# Fitting an antibody to a small, acidic halobacterial domain

An acidic protein surface is an awkward thing to grip. Its carboxylates are comfortable in water, and a binder that covers them has to replace that water with suitable partners while also fitting the nonpolar patches in between. The site here, on a halobacterial output domain-containing protein from Natronomonas, mixes acidic side chains with a few basic ones, hydrophobic helical surface and exposed loop backbone.

Target sequence: MLMSVLGEIVEAIAEAKGVDSAELEIQLQEYVDTDAIRSLVAHQGDSWSLQFETPNHIVRVTGHNVVIVDGSERQRLA

The binder is an antibody Fv, numbered sequentially along each chain rather than by an antibody convention.

Starting design: VH: EVKLQQSGAELVKPGASVKLSCTASGFTVTDYYIHWVKQRPGQGLEWIGRILQIYEIIKYDPKFQGKATITVDMYSNIAYLRLTSLTSEDTAVYYCGRLDGGPGSFLWGAGTTVTVSS VL: DIELTQSPSSVPVTLGESVSISCRSSTSLLNGDGNNALYWFLQRPGQSPQLLIYYASNRASGVSDRFSGSGSGTDFTLRISRVEAGDFGVYYCLQGYGSVSTFGSGTKLEIK

The predicted pose of the binder on its target:
């Protein structure tokens, strides 16, 4: 399955909540600049990580193509 | 005012491909889950898949993997369903629909009839 | 795949009667938010489906209070009070619990 970094983040949050992503109402742009996330992932360097908070979760995206929610790896970017 | 307008009926030969369109009016198609549903003559509804383009989330029923491809063109505000390697089993009405996660609405298109004729 | 079994497959009904339609899921549809991810649709002859009930028991906007949904987990019921001519057609349940959604086989409501 091909999915963007934003899609992987949404799926990771849905998994942490125990709901399907189609049932999750979240607007990532309320918590973080989503274009900035896309730019970071497109960057060839891998020495970075980005963390942001939503009301119920702490989300971290790494330059090693990993999405972590509340300290647990949920998704790996392609 | 808010509607989904589906393309007209298709008569196609076995082995061909067809691309069905679902044009959104009154809302931005990328911001909502768009579902595709199949209904063969005299039979029930079959869920094909869904897309949420803004986050590039696309899901398919395994029965339609390799048969169906769902895409969205954000500039034209159109969702598409492409069907390949058509057989008589693909003769059906195909619906698109928008599901809101909020107060419970599901906006349906009128359907596109595809007839696969030898 | 999550299987949805609807019963009966058809039911003849006289105008003004009340009727119940069943949908049973092979697995629980109760999600982590405490919602049962089950939807009810009506498809009238020659028309697109129409959403009636979401999350097992909530009526969609503009849907008559003659329609009520109930149930939790694996067993769900749609009740139609005082059946009117516009209620005839095929009723489908749909689950949104899995990443792959599935429809029930349908229950046809027809004039007795």
């Amino acid at each position: 399955m091909l999915m963007s970094v934003l899609g992987e983040i949404v799926e990771a949050i849905a998994e942490a909540k125990g709901v399907d992503s189609a049932e999750l109402e979240i607007q990532l742009q309320e918590y973080v600049d989503t274009d900035a996330i896309r730019s970071l992932v497109a960057h060839q360097g891998d020495s970075w990580s980005l963390q942001f908070e939503t009301p119920n979760h702490i989300v971290r995206v790494t330059g090693h193509n990993v999405v972590i929610v509340d300290g647990s790896e949920r998704q790996r970017l392609a | 005012e808010v509607k989904l307008q589906q393309s007209g009926a298709e008569l196609v030969k076995p082995g061909a491909s067809v691309k069905l369109s679902c044009t959104a009016s009154g809302f931005t198609v990328t911001d909502y889950y768009i579902h595709w549903v199949k209904q063969r003559p005299g039979q029930g509804l079959e869920w094909i898949g869904r897309i949420l383009q803004i986050y590039e989330i696309i899901k398919y029923d395994p029965k339609f993997q390799g048969k169906a491809t769902i895409t969205v063109d954000m500039y034209s505000n159109i969702a598409y369903l492409r069907l390949t390697s058509l057989t008589s089993e693909d003769t059906a009405v195909y619906y698109c629909g928008r599901l809101d996660g909020g107060p419970g609405s599901f906006l349906w298109g009128a359907g596109t009839t595809v007839t696969v004729s030898s | 795949d999550i299987e949805l079994t609807q019963s009966p497959s058809s039911v003849p009904v006289t105008l003004g009667e009340s009727v119940s339609i069943s949908c049973r899921s092979s697995t629980s549809l109760l999600n982590g938010d405490g919602n049962n991810a089950l939807y009810w649709f009506l498809q009238r002859p020659g028309q697109s489906p129409q959403l009636l009930i979401y999350y097992a028991s909530n009526r969609a906007s503009g849907v008559s209070d003659r329609f009520s949904g109930s149930g939790s987990g694996t067993d769900f019921t749609l009740r139609i009070s005082r059946v009117e001519a516009g209620d005839f057609g095929v009723y489908y349940c749909l689950q949104g619990y899995g990443s792959v959604s599935t429809f029930g086989s349908g229950t046809k409501l027809e004039i007795k």

All the structures here are models, and every binding outcome is a prediction drawn from them, not a measurement. Each variant is made from the best design so far and compared with it.

1. Heavy-chain Y55F is predicted to bind far worse. In CDR-H2, Tyr55 packs against target Leu6, Val10 and Leu28, hydrogen-bonds through its backbone to Ser4 and Gly7, and reaches the backbone of Leu28 with its hydroxyl. Phenylalanine keeps the ring, yet the variant has no reliable pose. Since only the hydroxyl is removed, its hydrogen bond probably helps anchor the ring.

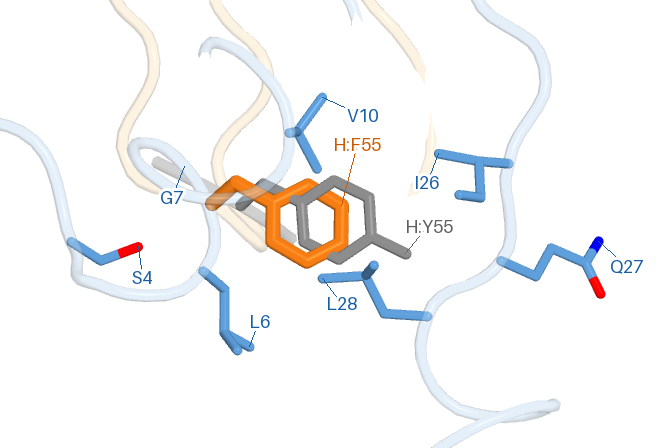
Heavy-chain Y55F laid onto the earlier pose near target Leu6, Val10 and Leu28, with the old side chain gray, the new one orange and target residues blue. Here and below, any dashes link polar atoms that lie close in one sampled model; the text follows the consensus of the predictions, so the two can differ.

2. With heavy-chain Y55S, computed binding goes down sharply. Serine has a hydroxyl but is probably too short to reach target Leu28, and it has no ring to lay against Leu6 and Val10. The complex cannot be modeled with confidence, which suggests that a hydroxyl helps only when held in the right place.

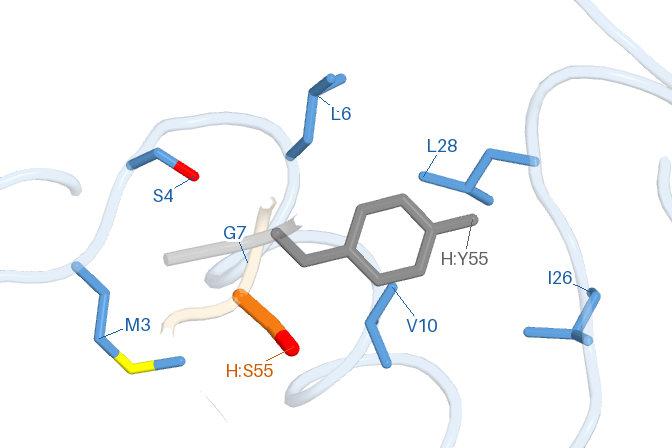
Heavy-chain Y55S with target Leu6, Val10 and Leu28.

3. Heavy-chain R50I performs about the same in silico and is not kept. Arg50, in CDR-H2, forms a salt bridge with target Asp20 and packs on Ala22, whereas isoleucine only grazes Ala22. Meanwhile, heavy-chain Tyr33 gains a hydrogen bond to the backbone of target Ser21, and heavy-chain Lys59 also bonds to that serine. These gains may offset the lost bridge.

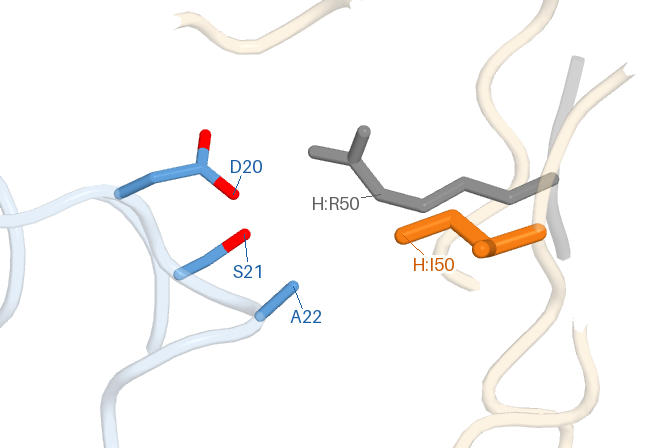
Heavy-chain R50I beside target Asp20, Ser21 and Ala22.

4. The calculation disfavors light-chain Y97K. Tyr97, in CDR-L3, makes only glancing contact with target Asp20. A lysine near an aspartate sounds attractive, but no dependable pose emerges, and so slight an original contact does not explain the loss.

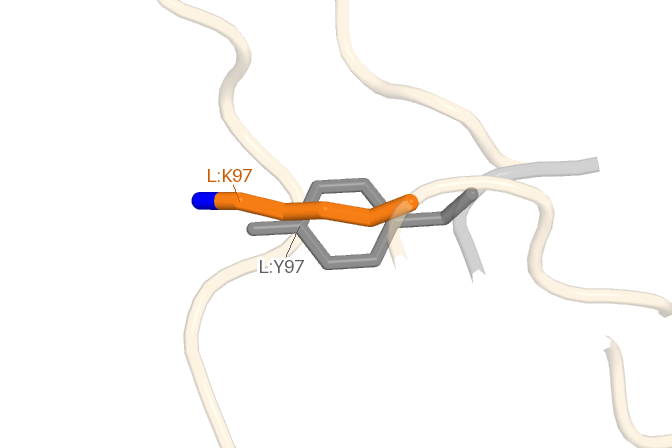
Light-chain Y97K, with no target residue close enough to be drawn.

5. Light-chain S99D is expected to be a much weaker binder. Ser99, also in CDR-L3, just brushes target Asp20. Aspartate would bring a negative charge toward that carboxylate, so repulsion is a plausible cause, though the variant's pose is too uncertain to confirm it.

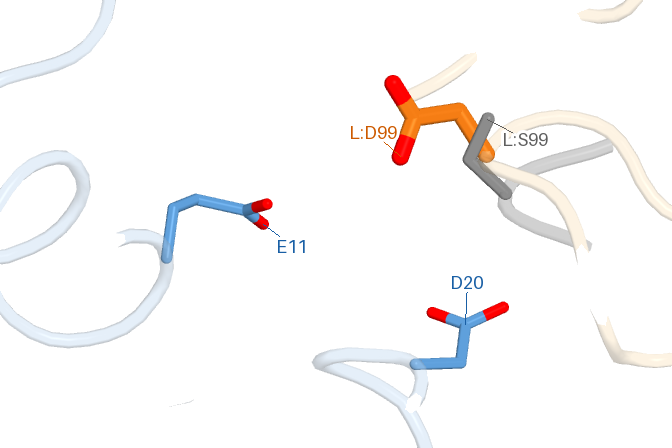
Light-chain S99D with target Glu11 and Asp20.

6. Heavy-chain E56D underperforms badly in silico. Glu56, in CDR-H2, packs on target Ser4 and forms a salt bridge with Arg38. Aspartate retains the charge but is a methylene shorter, and the model no longer settles on a convincing complex. Reach seems to matter as well as charge.

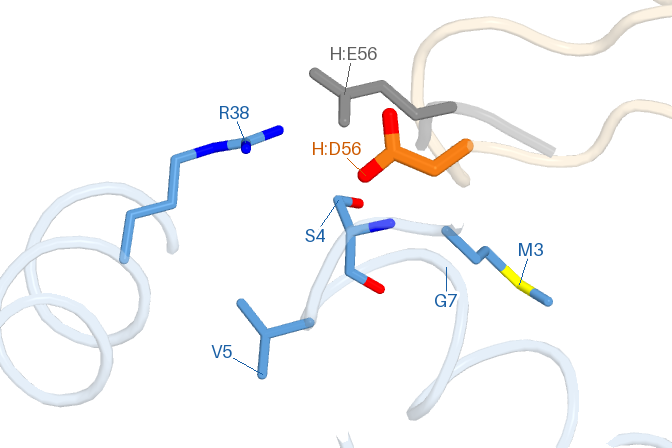
Heavy-chain E56D laid onto the earlier pose near target Ser4 and Arg38.

7. Light-chain D33Q is predicted to bind better and becomes the best design so far. In CDR-L1, Asp33 forms a salt bridge with target Lys17 and packs on Val19. Glutamine keeps that packing and hydrogen-bonds to the backbone of Lys17 instead, while heavy-chain Tyr60 picks up contact with target Met1. An exposed salt bridge is often worth little, and a neutral amide may sit more easily against this acidic protein.

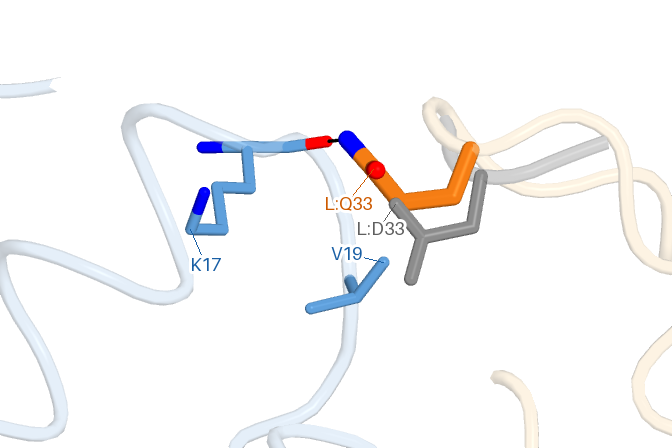
Light-chain D33Q with target Lys17 and Val19.

8. Computed binding falls steeply with light-chain G32S. Gly32, next door in CDR-L1, makes a backbone-to-backbone hydrogen bond with target Gly18, while the serine variant cannot be placed confidently. Such a close approach may leave no room for a side chain, or may need a backbone shape that glycine adopts most easily.

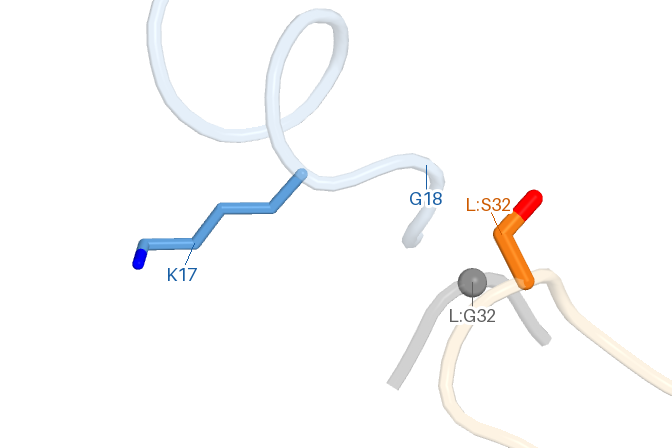
Light-chain G32S with target Lys17 and Gly18.

9. Heavy-chain R50Q is strongly disfavored by the calculation. Glutamine cannot reproduce the arginine's salt bridge with target Asp20, and the modeled binding mode becomes unreliable. Isoleucine gave up the same bridge at no clear cost, however, so losing the charge is not a sufficient explanation.

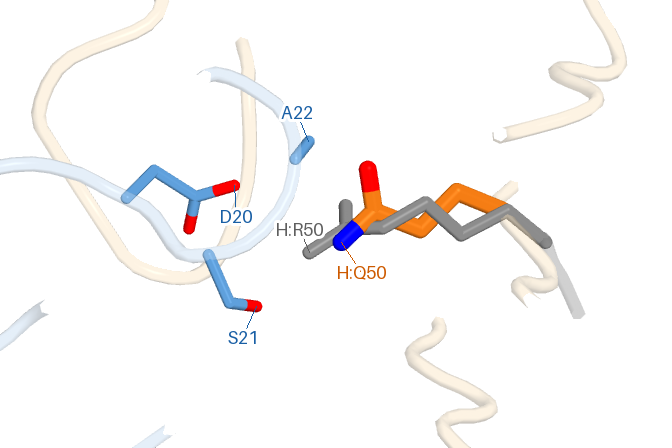
Heavy-chain R50Q near target Asp20, Ser21 and Ala22.

10. Heavy-chain R50E is expected to be a weaker binder. The salt bridge gives way to a negative charge close to target Asp20. Heavy-chain Lys59 now pairs with Asp20, hydrogen-bonds to target Ser21 and packs on Met1, perhaps softening the repulsion. Lys59 also steps in with isoleucine at this position, so the outcome may depend partly on how the neighbors adjust.

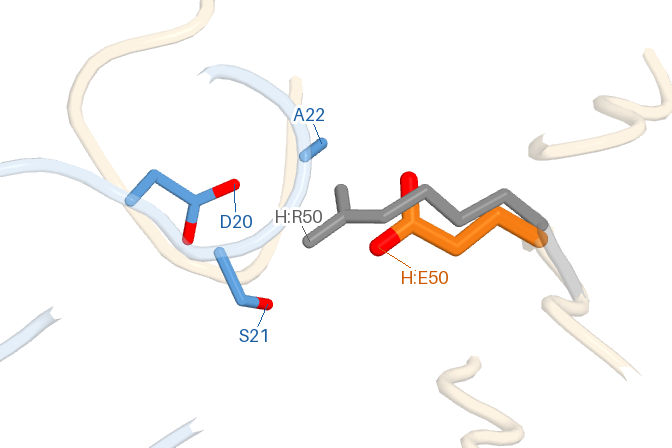
Heavy-chain R50E near target Asp20, Ser21 and Ala22.

11. Heavy-chain I57R is predicted to bind much worse. Ile57, in CDR-H2, lies against Gly7 and Val10 on a target helix, and with arginine there is no trustworthy pose. A compact hydrocarbon suits that surface, whereas a long, charged side chain is probably hard to accommodate, even with target Glu11 nearby.

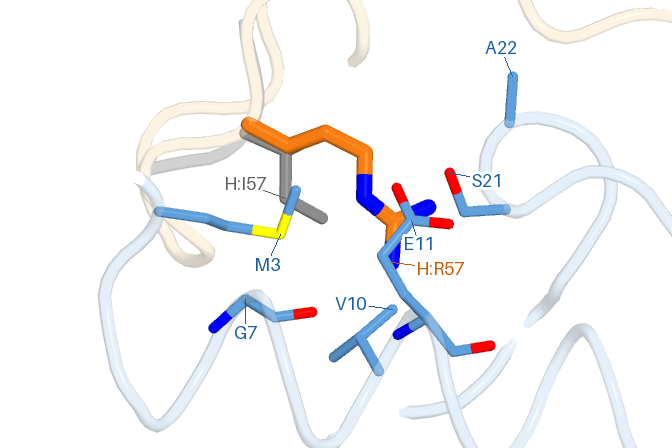
Heavy-chain I57R laid onto the earlier pose near target Gly7, Val10 and Glu11.

12. Heavy-chain D100H leaves computed binding essentially unchanged and is set aside. Asp100, in CDR-H3, has no consistent contact with the target, and histidine merely skims target Ala22. Heavy-chain Lys59 replaces heavy-chain Tyr60 against target Met1. Neither side chain at position 100 appears to contribute much.

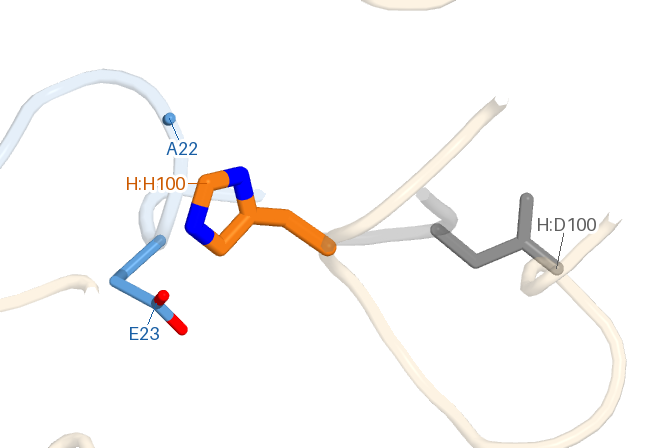
Heavy-chain D100H near target Ala22 and Glu23, with the old binder laid onto the new pose.

13. Light-chain Y55M underperforms by a wide margin in silico. This tyrosine, in CDR-L2, hydrogen-bonds to target Glu23. Methionine still packs against the glutamate but has no donor to offer. Covering a carboxylate while taking away a polar partner is the likely cost.

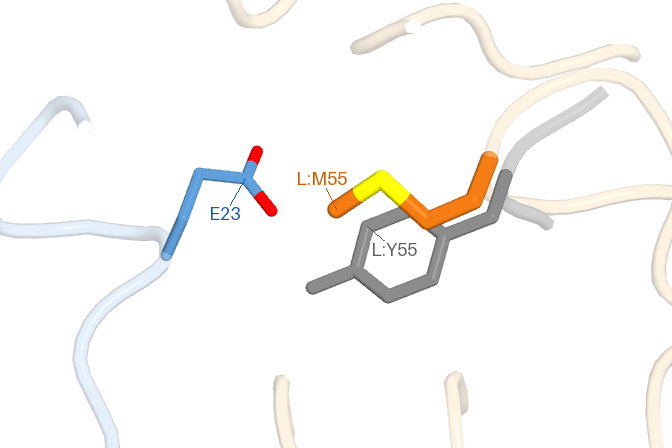
Light-chain Y55M with target Glu23.

14. Heavy-chain P103K is predicted to bind about as well and is not carried forward. Pro103, in CDR-H3, has only marginal contact with target Glu25, and so does lysine, which forms no salt bridge. Heavy-chain Tyr60 also leaves target Met1. Simply putting a positive charge near an acid seems to achieve little.

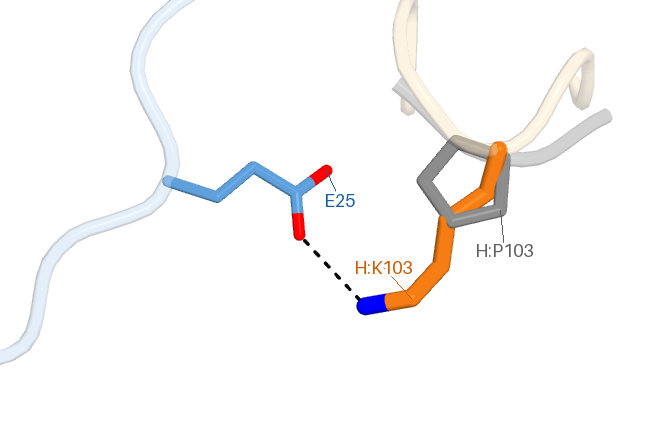
Heavy-chain P103K with target Glu25.

15. Computed binding goes up with light-chain Y39R, which joins D33Q in the best design so far. Tyr39, in CDR-L1, hydrogen-bonds to target Glu23, and arginine turns that contact into a salt bridge. The gain comes despite heavy-chain Tyr60 losing touch with target Met1. This position already points at the carboxylate, which is probably why a positive charge helps here.

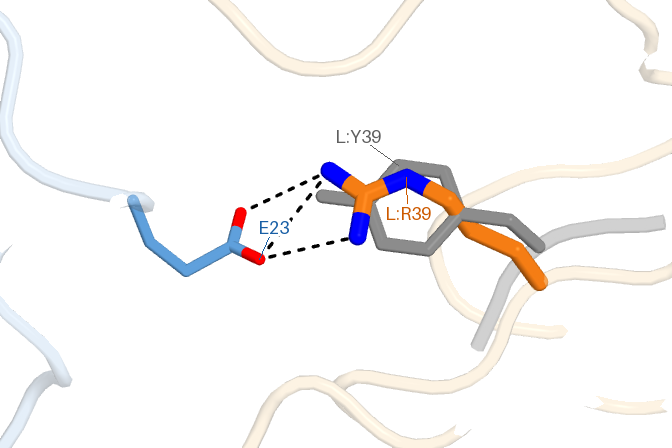
Light-chain Y39R with target Glu23.

16. The calculation finds little difference with light-chain Y55H, so tyrosine stays. Histidine preserves the hydrogen bond to target Glu23, now alongside light-chain Arg39. Taken with the methionine result, this suggests that the position needs a hydrogen-bond donor and can accept either ring as its carrier.

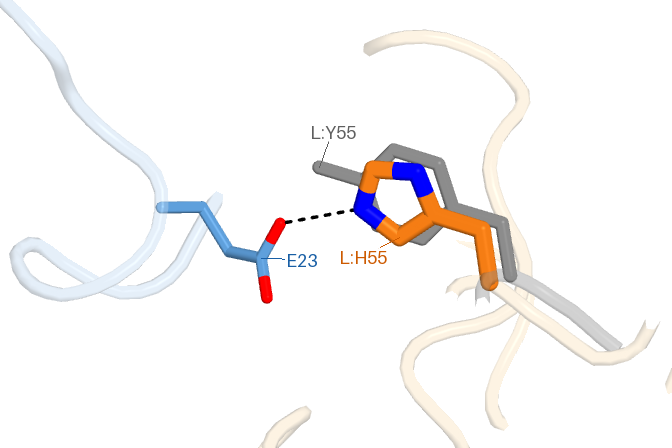
Light-chain Y55H with target Glu23.

17. Heavy-chain Y33W is expected to be a stronger binder and is carried forward. In CDR-H1, Tyr33 hydrogen-bonds to target Ser21 and packs on Ser21 and Ala22. Tryptophan keeps the packing and directs its hydrogen bond to the serine's backbone. The broader indole may cover these small residues more fully while its NH satisfies a carbonyl.

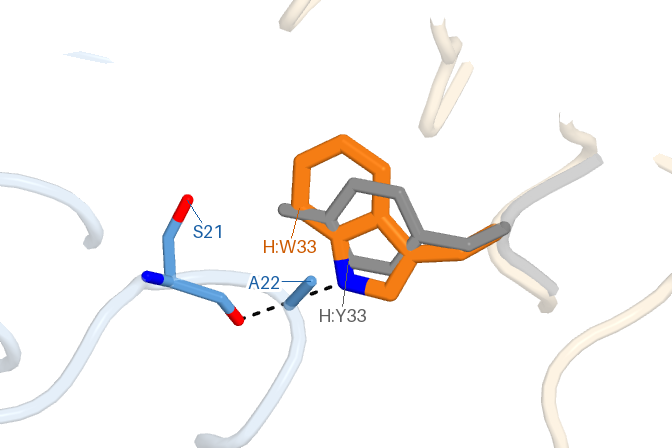
Heavy-chain Y33W with target Ser21 and Ala22.

18. Heavy-chain Y55K is heavily disfavored by the calculation. Lysine is long and can donate hydrogen bonds, but it would put a charge where the tyrosine ring meets target Leu6, Val10 and Leu28. As with phenylalanine and serine, no credible pose results. The site appears to need the ring and its hydroxyl together.

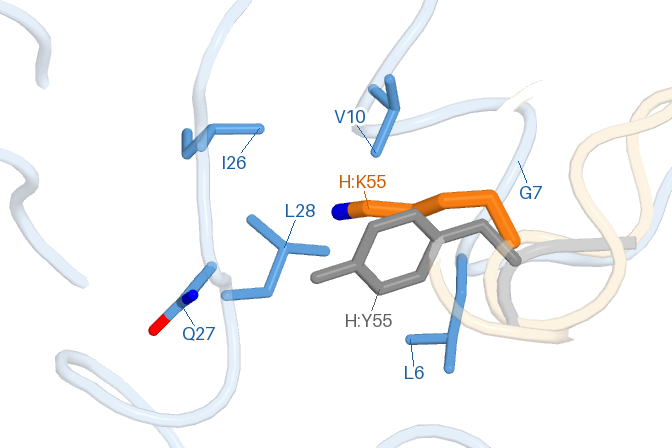
Heavy-chain Y55K laid onto the earlier pose near target Leu6, Val10 and Leu28.

The best design overall combines light-chain D33Q/Y39R with heavy-chain Y33W. It is predicted to bind far better than the starting design, and its interface is modeled with confidence.

Final design: VH: EVKLQQSGAELVKPGASVKLSCTASGFTVTDYWIHWVKQRPGQGLEWIGRILQIYEIIKYDPKFQGKATITVDMYSNIAYLRLTSLTSEDTAVYYCGRLDGGPGSFLWGAGTTVTVSS VL: DIELTQSPSSVPVTLGESVSISCRSSTSLLNGQGNNALRWFLQRPGQSPQLLIYYASNRASGVSDRFSGSGSGTDFTLRISRVEAGDFGVYYCLQGYGSVSTFGSGTKLEIK

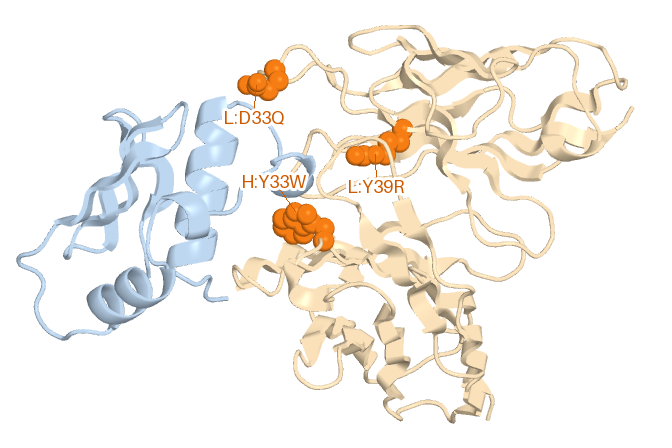
The whole final complex, with the target pale blue, the binder pale orange and the side chains that differ from the start as orange spheres.

What does this target want from a binder? On its helical side, the predictions favor heavy-chain Tyr55 against target Leu6, Val10 and Leu28, with the hydroxyl bonded to backbone. Beside it, they favor nonpolar heavy-chain Ile57 over target Gly7 and Val10, and heavy-chain Glu56, long enough to reach target Arg38. Heavy-chain Lys59 adds a salt bridge to target Glu11, though it is never changed here.

Along the target stretch from Lys17 to Glu23, the predictions favor a neutral amide at light-chain 33 for the Lys17 backbone, glycine at light-chain 32 against Gly18, and tryptophan at heavy-chain 33 over Ser21 and Ala22. Target Glu23 is best served by arginine at light-chain 39 and a donor, tyrosine or histidine, at light-chain 55. Heavy-chain Arg50 pairs with target Asp20, although isoleucine does about as well in silico. Light-chain Tyr97 is worth retaining despite its faint contact.

The calculations argue against placing acids near target Asp20, putting charges on the hydrophobic patch, or removing a donor from target Glu23. Even apparently conservative changes can be costly where the fit is close, and added positive charge is favored only where it actually forms a salt bridge.